Editing a nanobody against an ABM domain-containing protein

The target is a bacterial ABM domain-containing protein.

Target sequence: MNELAAVIPFRAKAGSGEEVARLIASALPHVEDEAGTTTWLVLRSEADPDLIFLVDLFANPESRNAHMSGQAAKLILANVPPLLAESPSIHPATIVARKPASGRGDR

Starting nanobody, numbered sequentially rather than by an antibody scheme: QLQLVESGGGLVQAGGSLRLSCTASGSVLAIGWFRQGPGKEREFVAYIFLDDGSTYYADSVKGRFTISRDNAKNTLYLQMNSLKSEDTAVYYCAASKPEQIFHIVWGKGTRVTVSS

Predicted complex (target, then binder):
């Protein structure tokens, strides 16, 4: 059993990065329902505010496949492409190293 | 190589109906419709995932438009009812490949004009 990942860069049209990030982030409630999606990060590049990264970790390959056809993915597919400068590519990945977050204190 | 061919566009009076078709020449994971009205950005209309048949619609078309597949597969329909002038646009068939869900392949588009 191995955790694995996907990294998806989204290149927004000039000036649309904030809206792209907001639309992707709006899928979070659907991701909360996905037990096998163990980490889900919507990141905005500090150097280029129109470049957004989605970084996801999954418990197993089946969980990654389910995520890619789940409600979060459907919402993103429906709303985000018109705001993109180019079609994004999905980069499936294995995890070489990870420092687990602390599970103590406030969330 | 995935190719999409649309048909069925035309001129229709407000309140009328029109049915668009799209034929795909390859494997798709999800397929649907986007549209671009005069002076506007391309916007989502409807999508269907071919794995489970689930559908998703833009709020502006819910209850008026229906996306469906032919049992023969690789042919997608958009039934458009209760058409409004706001629906005037070029309608694009759009699809994602199984290996790259967010990589969108676009058709050439078919024009729908709704006159009052």
């Amino acid at each position: 059993m191995n955790e694995l990942a996907a990294v998806i860069p989204f290149r927004a049209k000039a000036g649309s990065g904030e809206e792209v990030a907001r639309l992707i982030a709006s899928a979070l409630p659907h991701v909360e329902d996905e037990a096998g999606t163990t980490t889900w990060l919507v990141l905005r590049s500090e150097a280029d505010p129109d470049l957004i990264f989605l970084v996801d970790l999954f418990a197993n390959p089946e969980s990654r496949n389910a995520h890619m056809s789940g409600q979060a993915a459907k919402l993103i597919l429906a709303n985000v492409p018109p705001l993109l400068a180019e079609s994004p590519s999905i980069h499936p990945a294995t995890i070489v190293a990870r420092k687990p977050a602390s599970g103590r204190g406030d969330r | 190589q995935l190719q999409l061919v649309e048909s069925g566009g035309g001129l229709v009076q407000a309140g009328g109906s029109l049915r668009l078709s799209c034929t795909a020449s390859g494997s798709v994971l999800a397929i649907g419709w986007f549209r671009q009205g005069p002076g506007k950005e391309r916007e989502f209309v409807a999508y269907i995932f071919l794995d489970d048949g689930s559908t998703y619609y833009a709020d502006s078309v819910k209850g008026r438009f229906t996306i469906s597949r032919d049992n023969a597969k690789n042919t997608l329909y958009l039934q458009m009812n209760s058409l409004k002038s706001e629906d005037t646009a070029v309608y694009y068939c759009a699809a994602s490949k199984p290996e790259q869900i967010f990589h969108i392949v676009w058709g050439k588009g078919t024009r729908v004009t709704v006159s009052s």

All structures and effects on binding described here are computed predictions, not measurements.

Round 1 makes the edit Phe49→Pro in the binder's second hypervariable loop, CDR2, and the predicted verdict is destabilizing for binding. Phe49 rests against the target's Lys74 and Leu77, whereas the proline variant cannot be placed reliably on the target. Proline removes the aromatic ring and constrains the backbone, and either could be responsible. The starting sequence remains the working design.

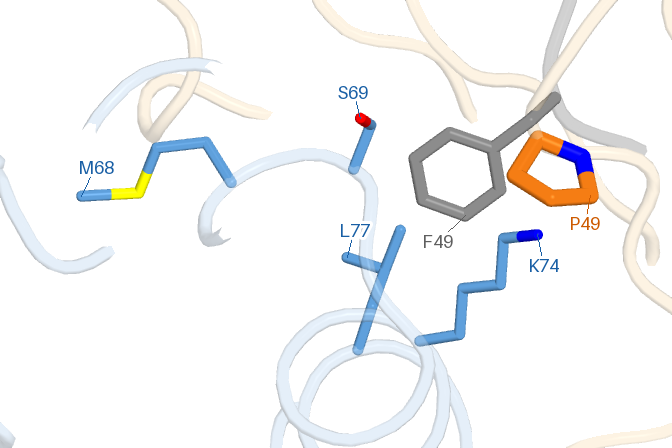
Phe49→Pro laid onto the earlier pose, with the old side chain gray, the new one orange, and target Met68, Ser69, Lys74 and Leu77 blue. Each close-up shows one of several predicted models, with close polar atoms joined by dashes; the text counts only contacts that most of the models share.

In round 2, the computed binding call for Phe102→Tyr, in CDR3, is a gain. Both rings lie among the target's Phe10, Ile76, Pro88 and Ile90, but tyrosine gives up Leu77 and reaches Ile8 and Ala73. It may sit better in this hydrophobic pocket, although its hydroxyl has no evident partner. Elsewhere, binder Glu41 loses its salt bridge to target Lys13. The edit is kept.

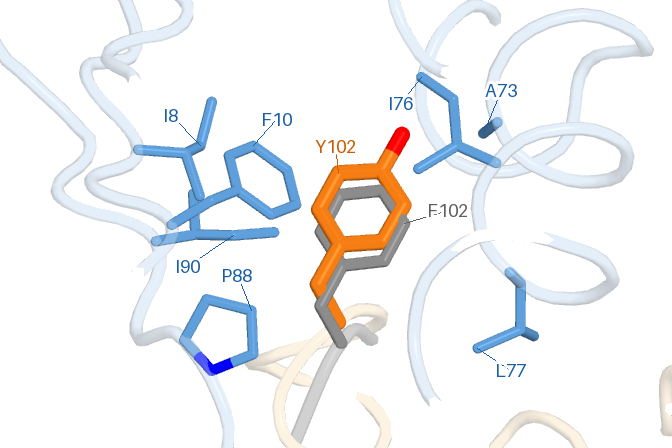
Phe102→Tyr among target Ile8, Phe10, Ala73, Ile76, Leu77, Pro88 and Ile90.

When Phe49→Trp is introduced in round 3, the prediction for binding is essentially no change. The larger ring touches the same target residues, Lys74 and Leu77, and the salt bridge from binder Glu41 to target Lys13 returns without evident benefit. The working design retains Phe49.

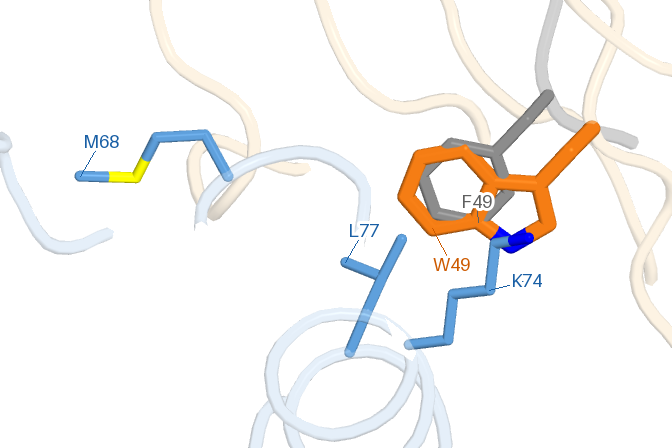
Phe49→Trp beside target Met68, Lys74 and Leu77.

Round 4 examines Phe49→Trp + Asp51→Asn + Ile104→Leu, and the modelled result is a large gain over the working design. Trp49 now covers the target's Ser69 and Ala73 as well as Lys74 and Leu77. Nearby in CDR2, Asn51 hydrogen-bonds to target Ser69, which aspartate only grazed. In CDR3, Leu104 still meets target Leu77 and Pro81 but loses a backbone hydrogen bond to Ser87. Since tryptophan alone was neutral, the gain seems to need at least one of its companions. All three edits are carried forward.

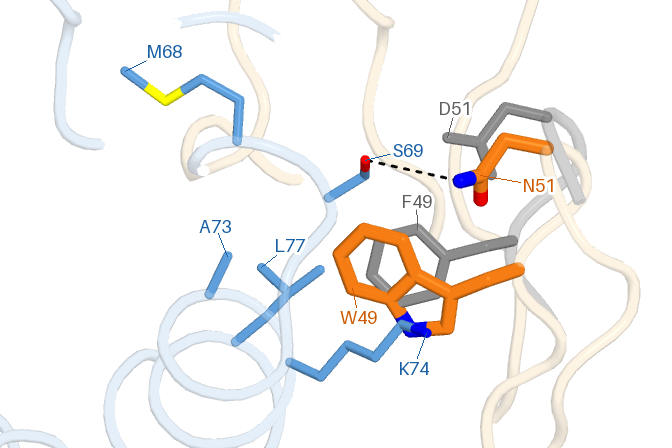
Phe49→Trp + Asp51→Asn with target Met68, Ser69, Ala73, Lys74 and Leu77.

Round 5 shortens a CDR3 side chain with Ile101→Val, and the predicted verdict is stabilizing for binding. Either residue touches target Met68, so the local contacts do not explain the gain. Farther away, binder Tyr56 leaves target Ala78 to lie against Lys74 and hydrogen-bond to Gln71, which suggests a small shift in how the binder sits. Val101 joins the working design.

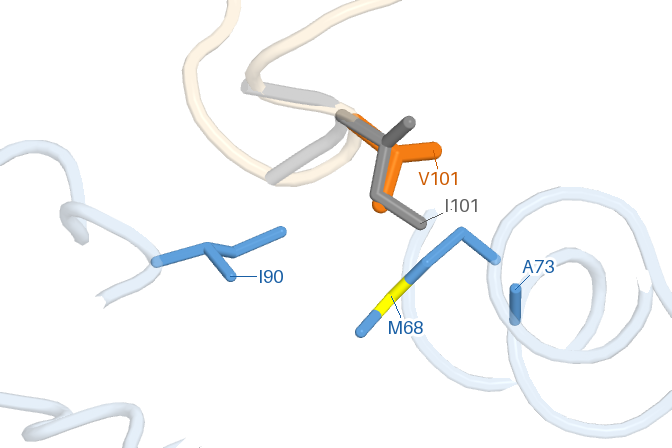
Ile101→Val near target Met68, Ala73 and Ile90.

In round 6, the computed call for Ala30→Leu + Tyr56→Ile + Ser96→Asp is a large loss. No dependable binding arrangement emerges. Tyr56, at the end of CDR2, had engaged target Gln71 and Lys74, while Ala30 in CDR1 and Ser96 in CDR3 had brushed target Leu77. Losing the tyrosine, crowding the leucine or placing a charge beside it could each do harm. The edits are discarded.

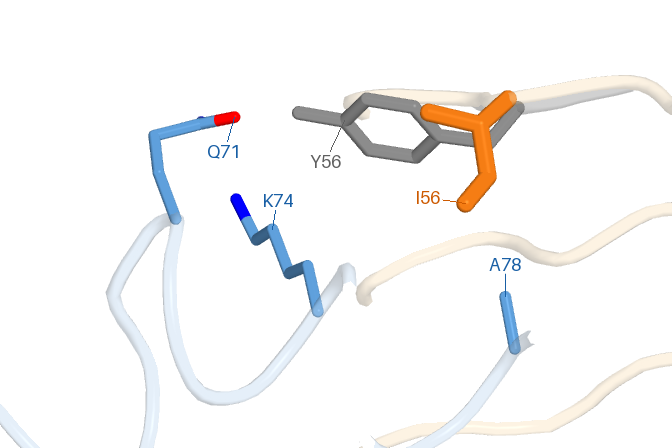
Tyr56→Ile laid onto the earlier pose, with target Gln71, Lys74 and Ala78.

If Trp49→Ile + Val101→Ser + His103→Ile is introduced, as in round 7, the expected verdict is severe impairment. The original residues touch the target's helical face around Lys74, its Met68 and its Ser87, respectively, and the variant finds no convincing fit. Removing the broad indole ring is a plausible cause, but the edits cannot be separated. None is kept.

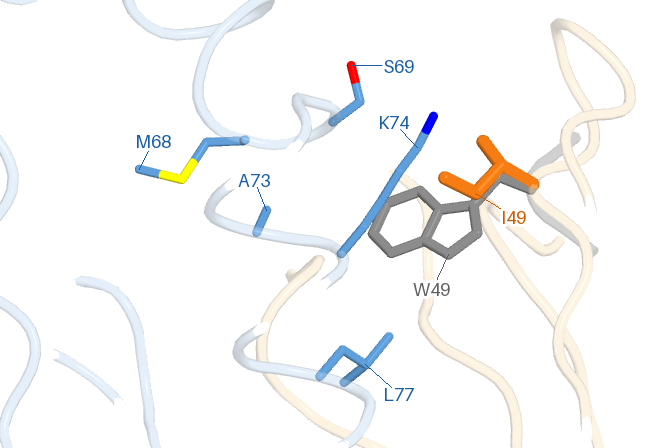
Trp49→Ile laid onto the earlier pose, with target Met68, Ser69, Ala73, Lys74 and Leu77.

Round 8 examines Leu29→Phe + Lys97→Thr + Val101→Pro, and the predicted result is a large loss relative to the working design. Phe29 in CDR1 settles against target Met68, while Pro101 trades that residue for Ile90. Position 97 has no lasting contact either way. Binder Tyr102 gains target Ile8 but loses Phe10 and Pro88, and binder Tyr56 exchanges its bond to target Gln71 for contact with Ala78. Proline may be reshaping CDR3, though it is not tested alone. The set is dropped.

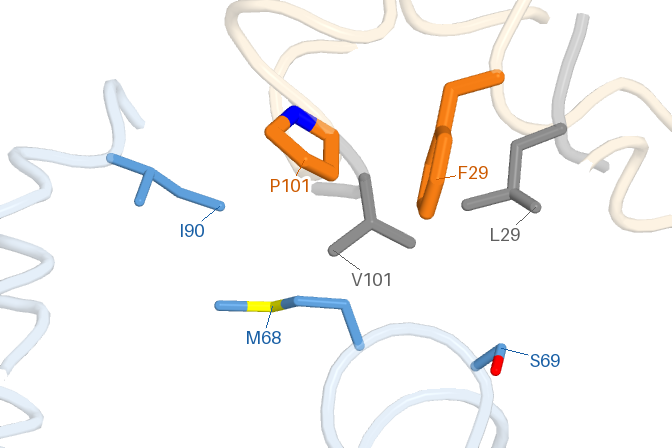
Val101→Pro + Leu29→Phe with target Met68, Ser69 and Ile90.

Round 9 makes the CDR2 edit Ser54→Arg, and the modelled verdict is strongly destabilizing for binding. Serine hydrogen-bonds to target Lys74, and with arginine the binder's placement becomes uncertain. A long, positive side chain probably suits neither the space nor the charge beside that lysine. Ser54 stays.

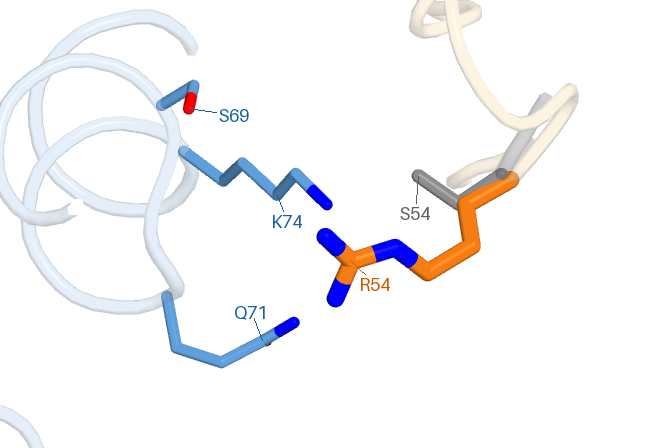
Ser54→Arg laid onto the earlier pose, with target Ser69, Gln71 and Lys74.

In round 10, the predicted call for Tyr56→His + Ser96→Lys + Gln100→Ile is a large loss. His56 lets go of target Gln71 and Lys74, while Lys96 leans on target Leu77. Ile100 still touches target Ile90 but lacks glutamine's hydrogen bond to that backbone and its contact with Ser89. Binder Trp49 loses target Ala73, and binder Tyr102 leaves target Pro88 for Ile8, Leu54 and a hydrogen bond to His67. The new contacts apparently cannot replace the old ones, and the working design stands.

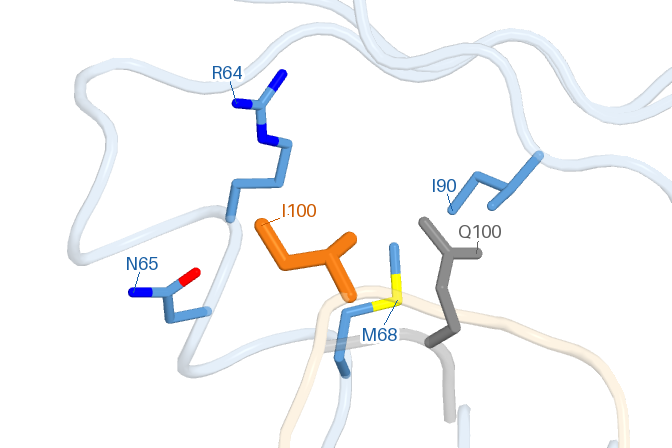
Gln100→Ile, with the old binder laid onto the new pose, near target Arg64, Asn65, Met68 and Ile90.

When round 11 introduces Val28→Thr in CDR1, predicted binding is about the same. Neither side chain makes sustained contact with the target, so exchanging a methyl for a hydroxyl presumably matters little. Val28 is retained.

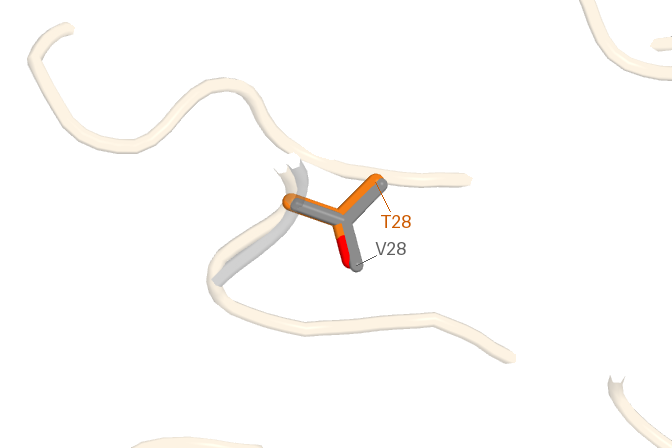
Val28→Thr, with no target residue near enough to draw.

Round 12 examines Trp49→Gln, and the computed result falls far below the working design. Tryptophan spans the target's Ser69, Ala73, Lys74 and Leu77, while the glutamine variant has no well-defined position on the target. A flexible polar side chain seems a poor substitute for a flat ring, and the edit is rejected.

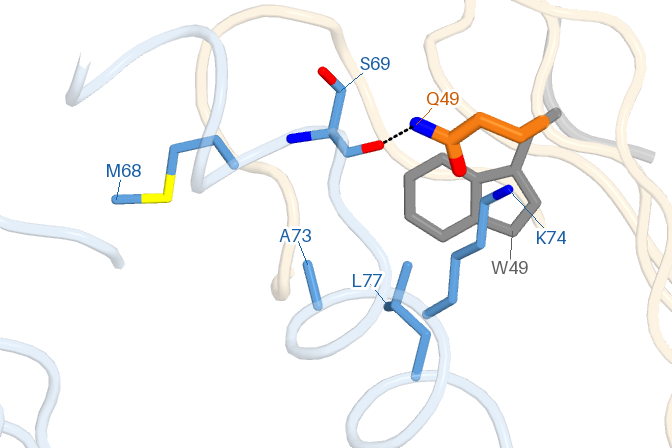
Trp49→Gln beside target Met68, Ser69, Ala73, Lys74 and Leu77.

Round 13 combines Tyr47→Leu + His103→Thr + Leu104→Ile, and the predicted verdict is destabilizing for binding. At the start of CDR2, Leu47 keeps target Leu77 and Ala78 but loses both the packing and the hydrogen bond that tyrosine made with Lys74. Thr103 trades contact with target Ser87 for a hydrogen bond to the Pro88 backbone, and Ile104 regains the backbone bond to target Ser87. The losses at position 47 may outweigh these additions. None of the edits is adopted.

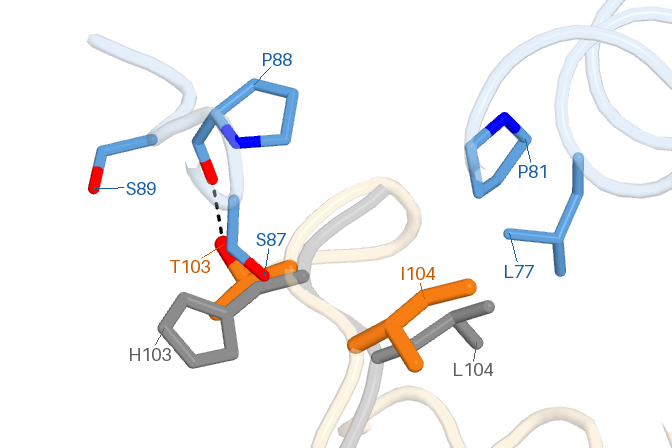
Leu104→Ile + His103→Thr with target Leu77, Pro81, Ser87, Pro88 and Ser89.

In round 14, the modelled call for Trp49→Phe is a loss. Phenylalanine covers target Ser69, Lys74 and Leu77 but misses Ala73, and a new hydrogen bond from binder His103 to the target's Pro88 backbone does not compensate. The two rings tied in round 3, so the value of tryptophan appears to depend on the edits adopted since. Trp49 stays.

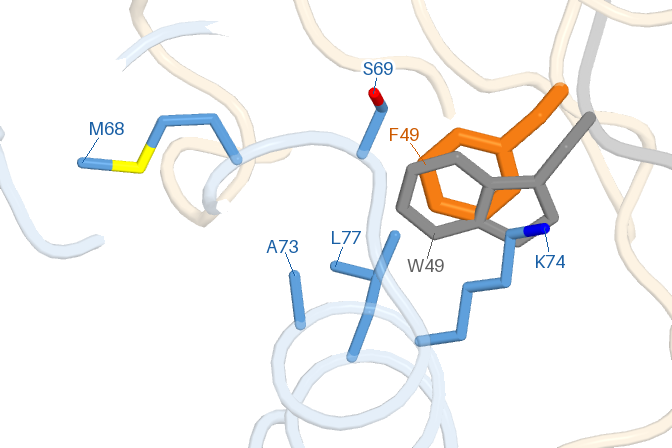
Trp49→Phe against target Met68, Ser69, Ala73, Lys74 and Leu77.

If Trp49→Glu is introduced, as in round 15, the expected verdict is severe impairment. Glutamate could in principle pair with target Lys74, but no reliable complex is found. The ring's nonpolar contact with target Ala73 and Leu77 is probably hard for a carboxylate to replace. The working design is unchanged.

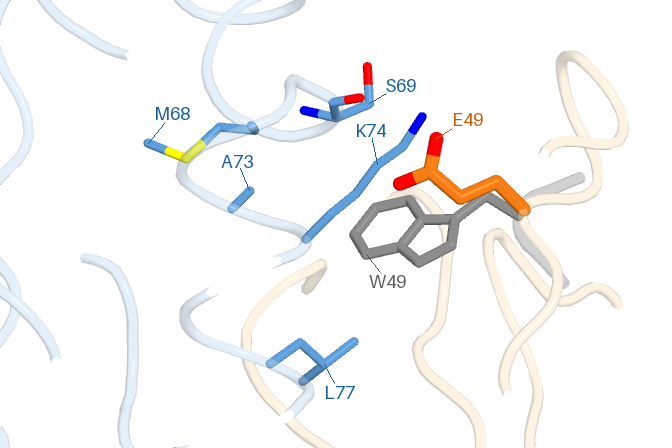
Trp49→Glu laid onto the earlier pose, with target Met68, Ser69, Ala73, Lys74 and Leu77.

Round 16 examines Tyr102→Phe, and the predicted result is a loss relative to the working design. Phenylalanine keeps the target's Phe10, Ala73, Ile76, Pro88 and Ile90 and even adds Ile8. The contacts therefore do not explain the preference, but it agrees with round 2. Tyr102 is retained.

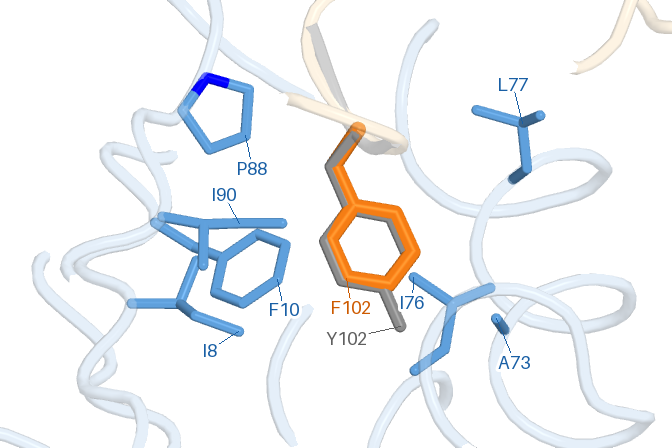
Tyr102→Phe among target Ile8, Phe10, Ala73, Ile76, Leu77, Pro88 and Ile90.

Round 17 restores the starting CDR3 with Val101→Ile + Tyr102→Phe + Leu104→Ile, and the computed verdict is strongly destabilizing for binding. Each position keeps its partners, Ile104 adds the backbone bond to target Ser87, and binder Trp106 reaches target Pro81, so again the contacts offer no explanation. The loss exceeds that from Tyr102→Phe alone, suggesting that position 101, position 104 or both also matter. The edits are discarded.

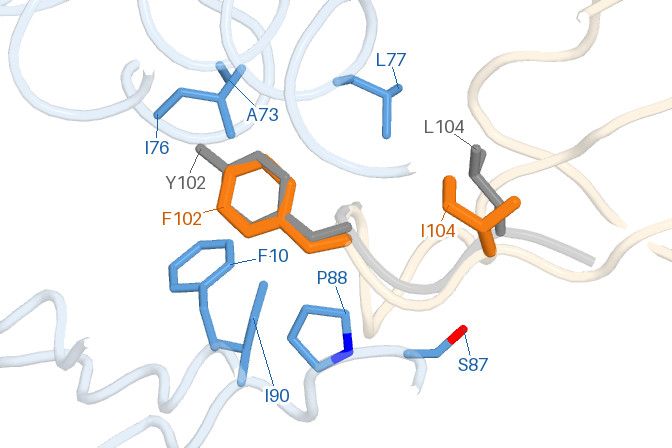
Tyr102→Phe + Leu104→Ile with target Phe10, Ala73, Ile76, Leu77, Ser87, Pro88 and Ile90.

In round 18, the predicted call for Leu29→Phe + Ala30→Val + Lys97→Ile is a gain. In CDR1, Phe29 now rests on target Ser69 and Val30 on target Leu77, where their predecessors made only glancing contact. Ile97, like the lysine, has no steady partner. Binder His103 also gains packing against target Pro88 and hydrogen bonds to its backbone and to Ser89. The larger CDR1 side chains may fill gaps at the interface, though no single edit can be credited. All three are kept.

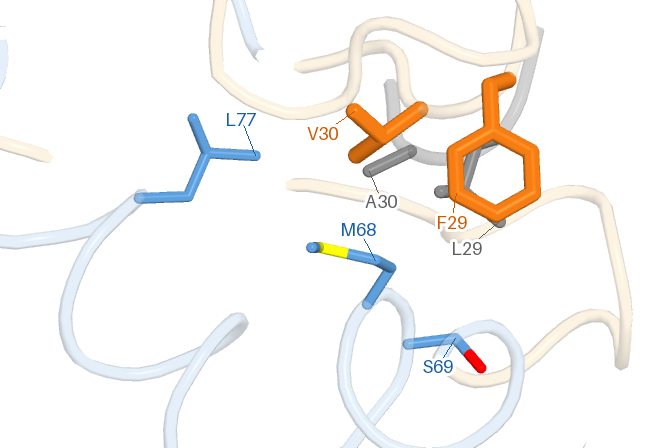
Leu29→Phe + Ala30→Val with target Met68, Ser69 and Leu77.

When round 19 introduces Trp49→Glu into this updated design, the modelled verdict is severe impairment. This time glutamate does form a salt bridge with target Lys74 and a hydrogen bond to Ser69. However, the ring's packing is gone, as are the hydrogen bonds from binder Ser54 to target Lys74 and from binder His103 to target Ser89. Charge pairing seems to be worth less here than surface coverage, and Trp49 stays.

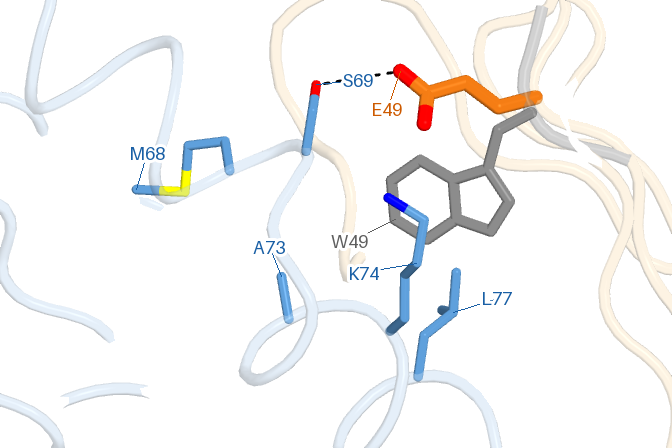
Trp49→Glu beside target Met68, Ser69, Ala73, Lys74 and Leu77.

The best design overall is that of round 18, which is predicted to bind far better than the start. It carries Leu29→Phe + Ala30→Val + Phe49→Trp + Asp51→Asn + Lys97→Ile + Ile101→Val + Phe102→Tyr + Ile104→Leu.

Final sequence: QLQLVESGGGLVQAGGSLRLSCTASGSVFVIGWFRQGPGKEREFVAYIWLNDGSTYYADSVKGRFTISRDNAKNTLYLQMNSLKSEDTAVYYCAASIPEQVYHLVWGKGTRVTVSS

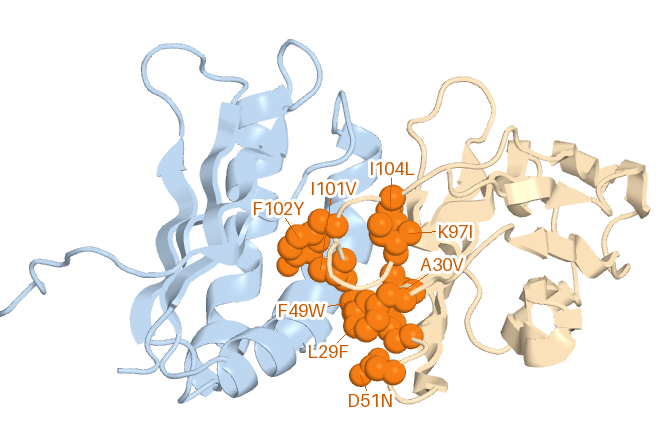
The whole final complex, with the target pale blue, the binder pale orange and side chains that differ from the start as orange spheres.

The predictions favor a binder that covers the target's helical surface from Met68 to Pro82 and reaches the adjoining loop from Ser87 to Ile90. Two aromatic binder residues have the clearest support: tryptophan at 49, lying across target Ser69, Ala73, Lys74 and Leu77, and tyrosine at 102, in the pocket around target Phe10 and Ile76. Valine is favored over isoleucine at binder position 101, and serine over arginine at 54, beside target Lys74.

With less certainty, because they are tested only in combinations, the predictions favor tyrosines at 47 and 56 around that same lysine, Gln100 and His103 to hydrogen-bond with the target's loop, and hydrophobic side chains at 29, 30 and 104. They argue against proline, glutamine or glutamate at 49, against a bulky positive residue next to target Lys74, and against giving up broad aromatic packing for a salt bridge.